The target is an EPS-associated transcriptional regulator of the MarR family, from Sphingomonadales.

Target sequence: MVSDKIAQQRDDVHFRVLRLLEARPDASQREIAEELGVSLGAINFCVKALIDKGHIKLANFKASKNKLGYVYVLTPEGIGHRAQLAAGFIKRKMAEFEAIQAELEQLRGEFDEDQAGLARE

Starting nanobody (VHH) sequence: QVQLVESGGGLVQPGRSLRLSCAASGYDISILPMAWYRQAPGKQRELVASIDTDGDTDYADSVKGRFTISRDNGKNTVYLQMNSLKPEDTAVYYCNVDNTDYWGQGTQVTVSS

The two are predicted to dock like this:
């Protein structure tokens, strides 16, 4: 169903965001969007959903006298959710890899036949 | 498209009040820290007031008791109420979301007699 593909895409973005924030908890939403190649609005929606579900939270701090800062903290529930999403993410990426590999094998064969035709002269 | 628009500045006499607005479009600012900064000519941009995602506020010592930051999540807008304005409050005021390096045009506040 088309709705399953949308949910899988959402889950993949959620996984990538959780994984990124575990490594770089001080990333801004714009930095997350740039790194993942996803729009700022989509990242904002994703982060809001993760906060609402209790998978991440913000920890506010004063970065300097004149600067407010914050970090994202994965909750135990968020760590578990990232783990649950990992299997589906890997499965979809393996399927993508296999599809790309099959396409490249087909194109390589076409290229080899074209080169053989050029060489007969 | 994500946008922030500052407004509400002007020329006022000492002791008067102004209310600045920062309206956001293209994303929900309710889950982001918000701050007002100001920059006077020849000076560094400085933090004036901040509000975190829990609604906790903080203020520069120079404005405590005179300025109030607030948020209206229904309008996706943050405000700065500035009371008892002084000549030293003269500056361009900027709204900042998520501690970004991107700054708008700001809104000019001029306090003089």
């Amino acid at each position: 169903m088309v709705s399953d593909k949308i949910a899988q895409q959402r889950d993949d973005v959620h996984f990538r965001v959780l994984r990124l924030l575990e490594a770089r908890p001080d990333a801004s939403q714009r930095e997350i969007a740039e790194e993942l190649g996803v729009s700022l609005g989509a990242i904002n929606f994703c982060v809001k959903a993760l906060i609402d579900k209790g998978h991440i939270k913000l920890a506010n701090f004063k970065a300097s006298k004149n600067k407010l800062g914050y970090v994202y903290v994965l909750t135990p529930e968020g760590i578990g959710h990232r783990a649950q999403l990992a299997a589906g993410f890997i499965k979809r990426k393996m399927a993508e890899f296999e599809a790309i590999q099959a396409e490249l094998e087909q194109l390589r064969g076409e290229f080899d036949e074209d080169q053989a035709g050029l060489a007969r002269e | 498209q994500v946008q922030l628009v500052e407004s509400g500045g002007g020329l006022v006499q000492p002791g008067r009040s102004l209310r600045l607005s920062c309206a956001a479009s293209g994303y929900d600012i309710s889950i982001l820290p918000m701050a007002w900064y100001r920059q006077a000519p020849g000076k560094q941009r400085e933090l004036v007031a901040s509000i975190d995602t829990d609604g906790d506020t903080d203020y520069a010592d120079s404005v405590k008791g005179r300025f109030t930051i607030s948020r209206d999540n229904g309008k996706n807008t943050v405000y700065l109420q500035m009371n008892s304005l002084k000549p030293e409050d003269t500056a361009v005021y900027y709204c900042n979301v998520d501690n970004t390096d991107y700054w708008g045009q700001g809104t000019q506040v001029t306090v003089s007699s």

All structures and binding changes described here are computed predictions, not laboratory measurements.

## Variant 1: Y27D/D58G

The starting nanobody is the first baseline, and residues are numbered sequentially along each chain. Its Tyr27, in CDR1, rests against target Asn44, and its Asp58, in CDR2, forms a salt bridge with target Lys62. Y27D/D58G is predicted to be severely damaging. The model finds no reliable placement for the binder, plausibly because a packing ring and a charge pair disappear together.

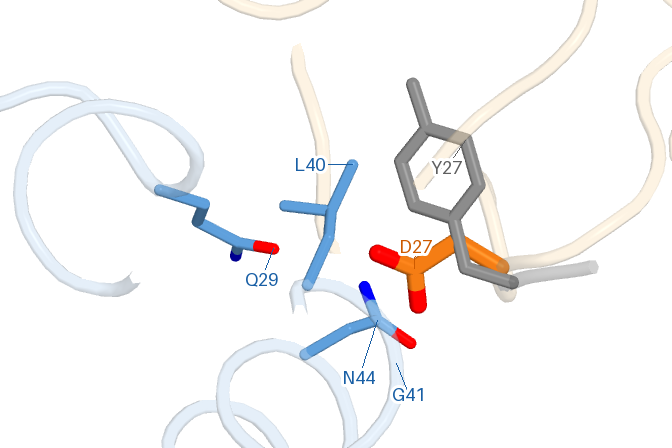
Y27D overlaid on the baseline pose, with the old side chain gray, the new one orange, and target residues including Leu40 and Asn44 blue. The close-ups each come from a single predicted structure, whose polar contacts are dashed; the text counts only contacts that most of the models share.

## Variant 2: D52Y/T53Y

D52Y/T53Y puts two tyrosines in CDR2, where Asp52 touches target Asn60 and Thr53 touches target Leu58. The variant scores below the baseline. Its binding geometry is uncertain, but two large rings may fit poorly against this target strand.

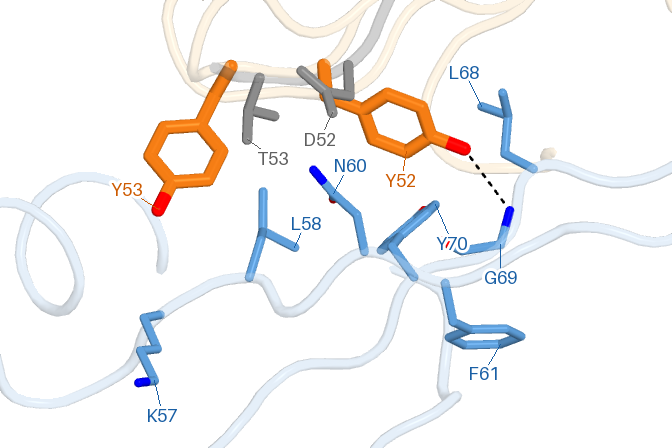
D52Y/T53Y with target Leu58, Asn60 and neighboring residues.

## Variant 3: N99T/Y102R

N99T/Y102R alters CDR3, where Asn99 lies against target Lys67 and Tyr102 grazes target Arg30. The modelled interaction is essentially unchanged, and the baseline stays. Binder Thr99 only brushes Lys67, Arg102 finds no lasting partner, and Thr53 leaves target Leu58. Neither replaced side chain seems to contribute much in this pose.

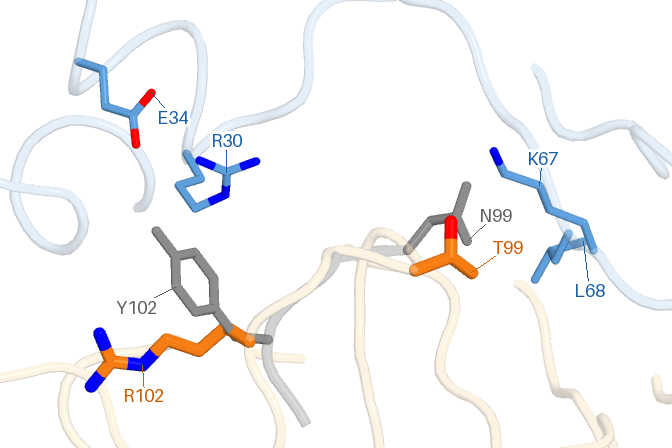
N99T/Y102R with target Arg30, Glu34, Lys67 and Leu68.

## Variant 4: P33L/N99D

Binder Pro33 sits against target Leu68 and Tyr70, and binder Asn99 against target Lys67. P33L/N99D is predicted to be advantageous and becomes the baseline.

Leu33 keeps proline's partners and adds target Gly69, while Asp99 only skims target Arg30. Binder Asp58 gains target Asn66 and Leu68, although binder Leu32 and Leu47 release target Gln29 and Asn66, respectively. Leucine may cover the largely nonpolar strand patch more fully, but either mutation could account for the gain.

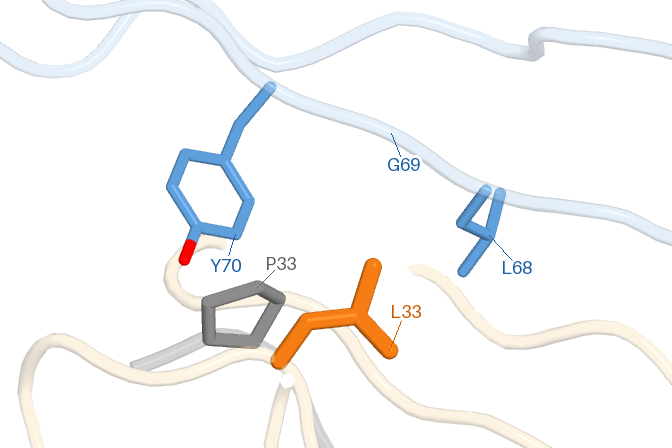
P33L with target Leu68, Gly69 and Tyr70.

## Variant 5: T53L/D99N

T53L/D99N replaces binder Thr53, which now touches target Leu58 and hydrogen-bonds to Asn60, and restores asparagine at binder position 99, near target Arg30. The result is expected to be a much weaker binder, and no dependable pose emerges. Leucine cannot make threonine's side-chain hydrogen bond, and losing a negative charge near Arg30 may also matter.

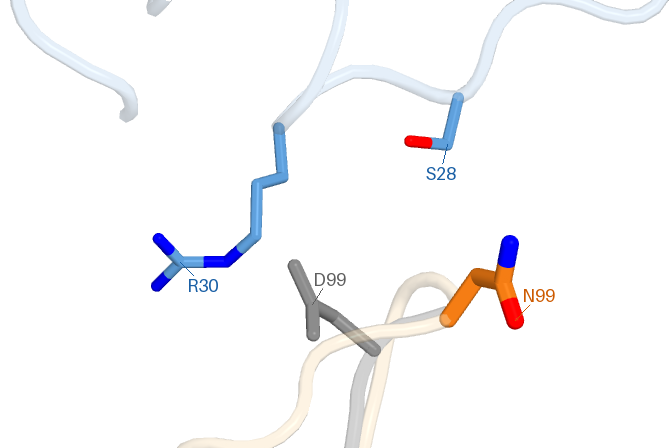
D99N overlaid on the baseline pose, with target Ser28 and Arg30.

## Variant 6: Y27F/I31F/D98N

CDR1 faces a target helix: binder Tyr27 meets its Leu40 and Asn44, and binder Ile31 meets its Val47, Lys48 and Ile51. Asp98 in CDR3 has no regular partner. Y27F/I31F/D98N scores above the baseline, and all three mutations are carried forward.

The pose shifts. Phe27 stays on target Asn44, and Phe31 adds that residue to isoleucine's contacts. Asn98 touches target Leu68 and hydrogen-bonds to Asn60 and the Gly69 backbone. Binder Leu33 trades target Gly69 and Tyr70 for Asn60, and framework Leu47 regains target Asn66. A broader ring may suit the helix surface, and an amide can donate hydrogen bonds where a carboxylate cannot, though the individual effects remain unseparated.

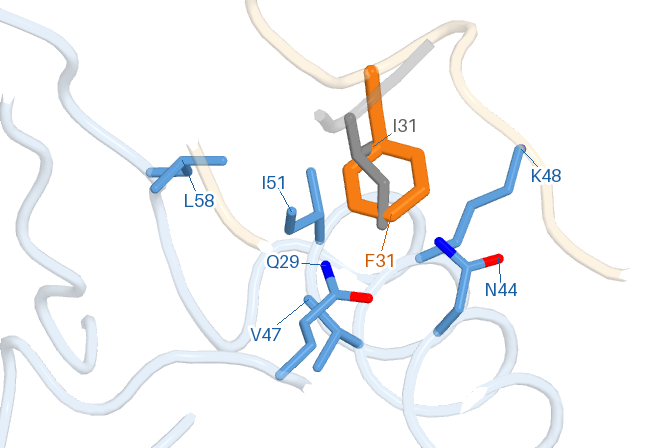
I31F with target Asn44, Val47, Lys48 and Ile51.

## Variant 7: F31D/N98S/D99M

F31D/N98S/D99M changes binder Phe31 on the helix, Asn98 at the strands, and Asp99, which now hydrogen-bonds to target Gln29 and Tyr72 and leans on Tyr70. The modelled interaction gets far weaker, with no well-defined complex. Aspartate probably suits the nonpolar patch at target Val47 and Ile51 poorly, and serine may be too short to reproduce asparagine's bonds.

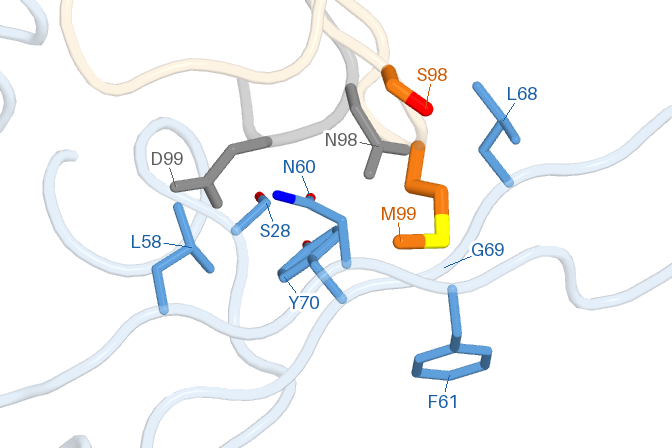
N98S/D99M overlaid on the baseline pose, with target Asn60, Gly69 and Tyr70.

## Variant 8: L33I/D99E/T100Y

Binder Leu33 contacts target Asn60 and Leu68, while binder Asp99 and Thr100 both engage target Gln29. L33I/D99E/T100Y scores far below the baseline.

Ile33 moves to target Tyr70, Glu99 bonds to target Tyr72 and the Gln29 backbone, and Tyr100 bonds to Gln29 and reaches target Leu40. However, binder Asn98 loses its hydrogen bonds, as does the Leu47 backbone at target Asn66. Attractive local contacts apparently fail to repay losses elsewhere.

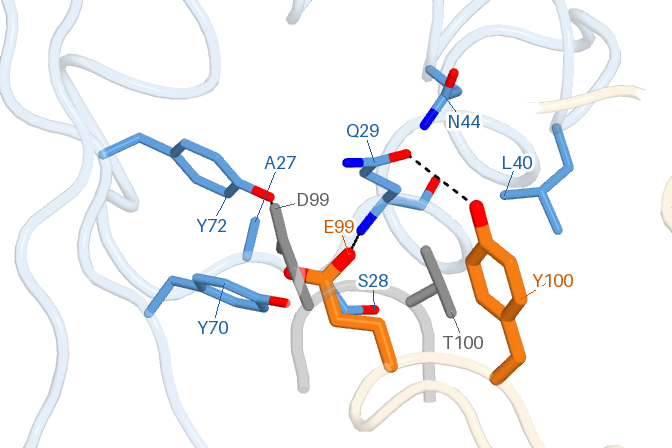
D99E/T100Y with target Gln29, Leu40, Tyr70 and Tyr72.

## Variant 9: L32H/N98Y/D99L

L32H/N98Y/D99L replaces the binder's hydrogen-bonding pair, Asn98 and Asp99, along with Leu32, which lightly touches target Gln29, Asn44 and Leu58. The combination is predicted to be highly damaging. The model cannot settle on a pose; tyrosine may be too bulky for asparagine's place between target Asn60 and Gly69.

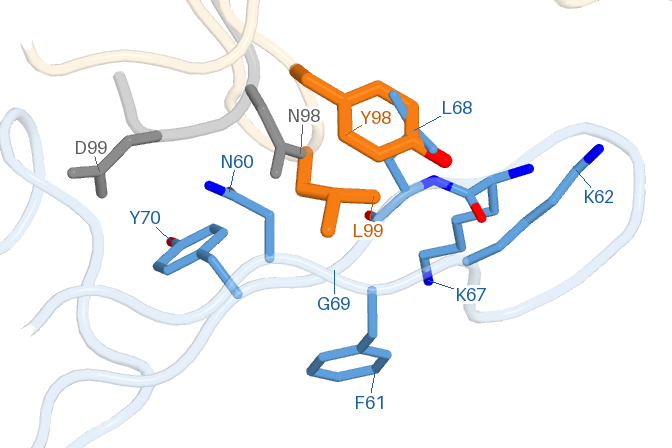
N98Y/D99L overlaid on the baseline pose, with target Asn60, Leu68, Gly69 and Tyr70.

## Variant 10: L32I/Y102Q

Binder Leu32 makes only glancing contacts, and Tyr102 now lies against target Arg30. With L32I/Y102Q, the modelled interaction gets much weaker.

Ile32 settles on target Gln29, and Gln102 scarcely reaches Arg30. Despite gains that include a salt bridge from binder Asp28 to target Lys48, binder Phe31 loses target Asn44 and Val47, and binder Asn98 loses its bond to target Asn60. Isoleucine branches close to the backbone and might reshape CDR1, though Y102Q could share responsibility.

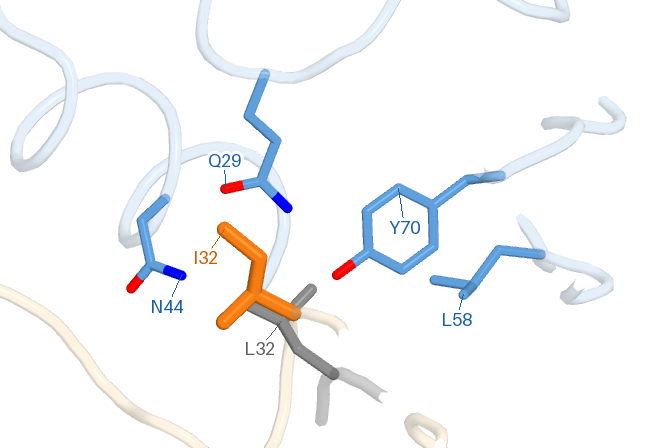
L32I with target Gln29, Asn44, Leu58 and Tyr70.

## Variant 11: F27H/L33H/Y102E

F27H/L33H/Y102E changes three packing residues of the binder: Phe27 on target Asn44, Leu33 on Asn60 and Leu68, and Tyr102 on Arg30. The variant is expected to be a far weaker binder. Its placement is unresolved, perhaps because the more polar replacements cost more to remove from water.

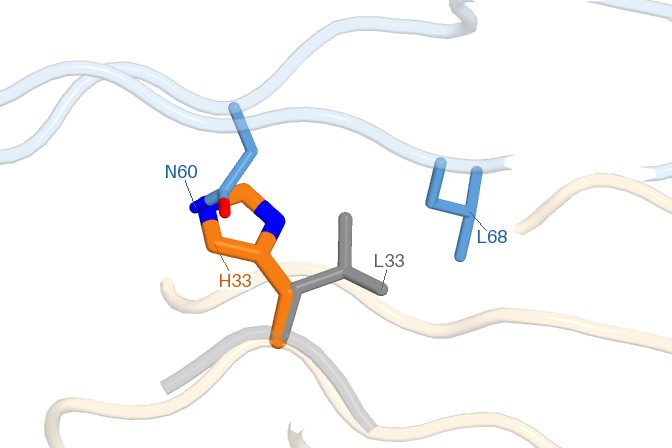
L33H overlaid on the baseline pose, with target Asn60 and Leu68.

## Variant 12: G26L/F27G/L32I

In CDR1, Gly26 just reaches target Gly41, Phe27 covers target Asn44, and Leu32 is loosely engaged. G26L/F27G/L32I scores far below the baseline and yields no trustworthy contacts. Removing the ring and relocating a flexible glycine could alter the loop's shape. L32I has now appeared in two large predicted losses, though never alone.

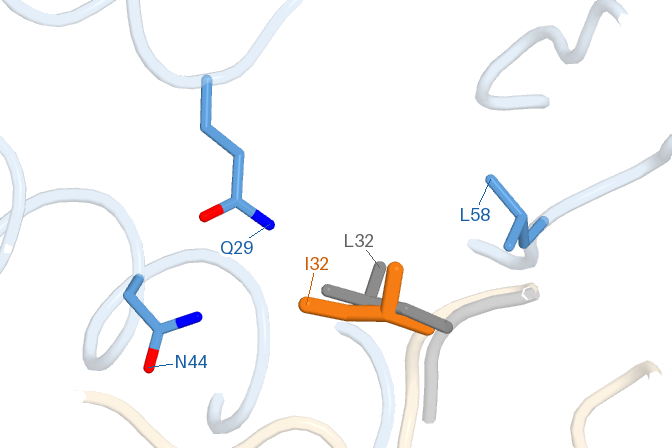
L32I with target Gln29, Asn44 and Leu58.

## Variant 13: D28Y/F31E/N98W

Binder Asp28 touches target Lys48 and bonds through its backbone to Asn44. D28Y/F31E/N98W replaces it together with the helix-facing Phe31 and strand-facing Asn98. This is predicted to be severely damaging, leaving no clear binding mode. As in variant 7, an acid at binder position 31 probably mismatches the nonpolar patch, and tryptophan may crowd the strands.

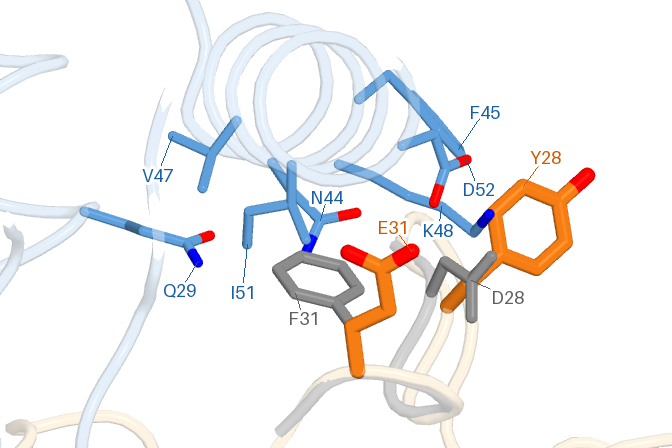
D28Y/F31E overlaid on the baseline pose, with target Asn44, Val47, Lys48 and Ile51.

## Variant 14: D28S/D99L

D28S/D99L removes two binder carboxylates, one beside target Lys48 and one bonded to target Gln29 and Tyr72. The modelled interaction gets weaker.

Binder Ser28 preserves aspartate's contacts. Leu99 keeps the backbone bond to Gln29 and lies against target Leu58 and Tyr70, without the side-chain bonds. The cost may arise next door: binder Asn98 loses its hydrogen bonds, and binder Asp101, while gaining a bond to target Ser28, approaches the like charge of target Glu31.

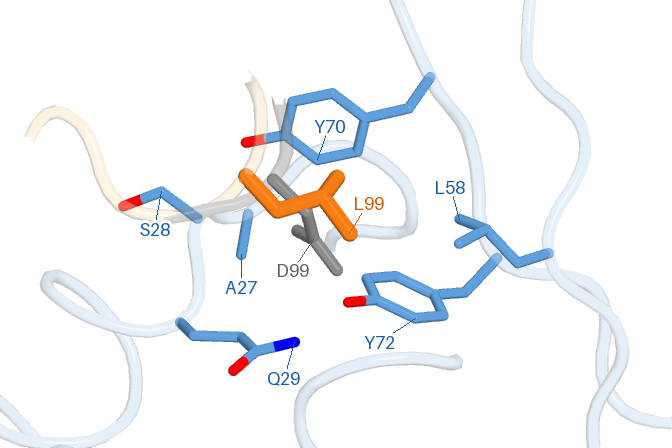
D99L with target Gln29, Leu58, Tyr70 and Tyr72.

## Variant 15: G26M/F31Q/L32Y

G26M/F31Q/L32Y enlarges two lightly engaged binder residues, Gly26 and Leu32, and replaces the Phe31 ring that spans target Asn44, Val47, Lys48 and Ile51. A much weaker binder is expected, and the model cannot place it with certainty. Even a neutral polar residue may be a poor substitute for the ring, although crowding within CDR1 is also possible.

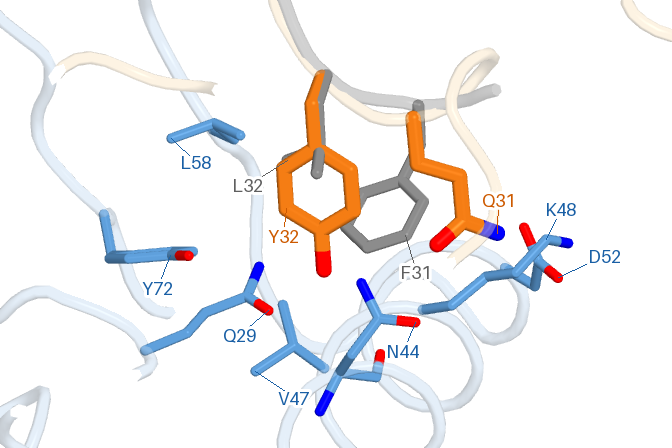
F31Q/L32Y overlaid on the baseline pose, with target Gln29, Asn44, Val47 and Lys48.

## Variant 16: F27M/D28W/N98H

Binder Phe27 and Asp28 both contact target Asn44, and binder Asn98 links target Asn60 and Gly69. F27M/D28W/N98H scores below the baseline. Met27 and Trp28 retain their predecessors' contacts. His98 lies along target Leu68 to Tyr70 and keeps the Gly69 bond but lacks the one to Asn60, a plausible source of the decline.

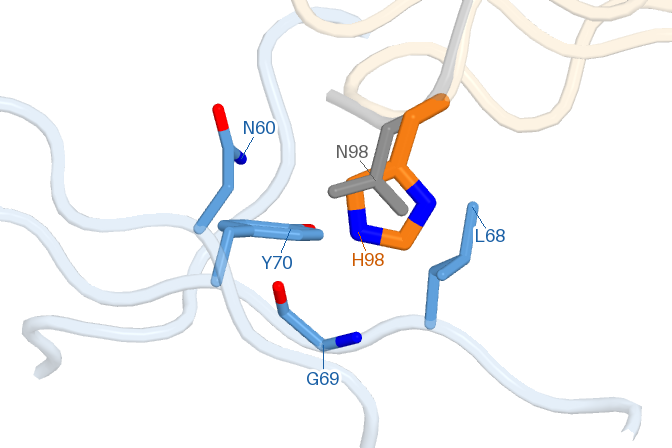
N98H with target Asn60, Leu68, Gly69 and Tyr70.

## Variant 17: G26A/L33I

G26A/L33I alters binder Gly26, at the edge of target Gly41, and binder Leu33, on target Asn60 and Leu68. The pair is predicted to be damaging. Ala26 stays marginal, and Ile33 keeps only Asn60. Binder Phe27 gains target Gln29 and Leu40, while binder Thr100 leaves Gln29. Both L33I variants lose this position's contact with Leu68, suggesting that shape matters as well as hydrophobicity.

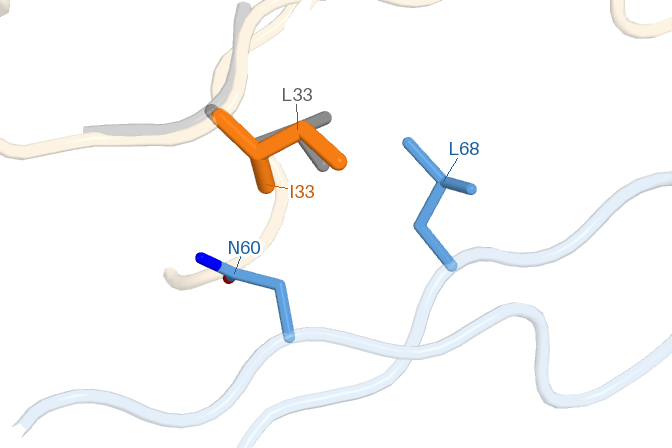
L33I with target Asn60 and Leu68.

## Variant 18: D99S/Y102M

Binder Asp99 hydrogen-bonds to target Gln29 and Tyr72, and binder Tyr102 rests on target Arg30. D99S/Y102M is expected to give a stronger binder and becomes the baseline.

Ser99 gives up the side-chain bonds, keeps the backbone bond to Gln29, and touches target Leu58 and Tyr70. Met102 finds a nonpolar partner in target Leu40. Leu99 in variant 14 has the same contacts as serine, but here binder Asn98 retains its hydrogen bonds, losing only its packing on target Leu68. The gain may come from a small residue that accommodates its neighbor, from methionine's new contact, or from both.

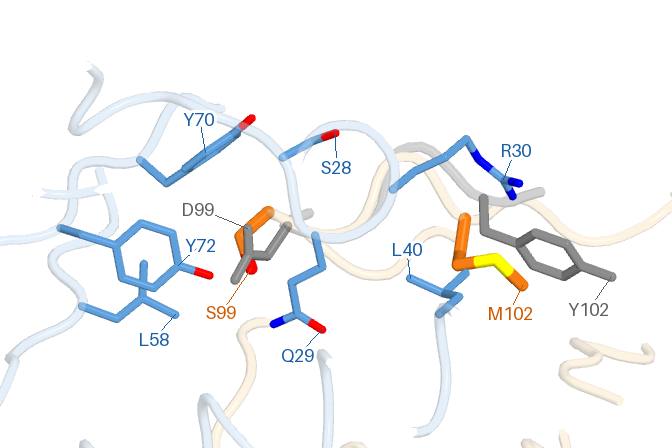
D99S/Y102M with target Gln29, Arg30, Leu40, Leu58 and Tyr70.

## What the target wants

Variant 18 is the best design overall. It carries Y27F/I31F/P33L/D98N/N99S/Y102M, has a confidently modelled interface, and is predicted to be a much stronger binder than the starting nanobody.

Final sequence: QVQLVESGGGLVQPGRSLRLSCAASGFDISFLLMAWYRQAPGKQRELVASIDTDGDTDYADSVKGRFTISRDNGKNTVYLQMNSLKPEDTAVYYCNVNSTDMWGQGTQVTVSS

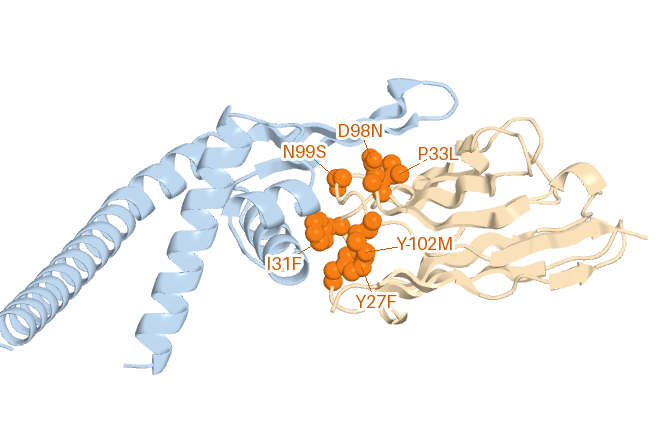
The final complex, with the target pale blue, the binder pale orange, and side chains that differ from the start as orange spheres.

On the target helix from Leu40 to Ile51, the predictions favor nonpolar binder side chains: phenylalanines at 27 and 31, with Met102 and framework Val2 against Leu40. At the target's strands, they favor leucine at binder position 33 and a compact amide at 98 that bonds to both Asn60 and the Gly69 backbone. Binder position 99 can be small, pairing its backbone with target Gln29. The favored design also keeps the salt bridge from binder Asp58 to target Lys62, and framework Leu47 against target Asn66.

The predictions disfavor designs with polar or acidic residues at binder position 31, isoleucine at 32 or 33, bulky residues at 53, or rings at 98. Because every variant combines mutations, each preference is an inference. Above all, the predictions favor preserving Phe31's packing and Asn98's hydrogen bonds over adding contacts at their expense.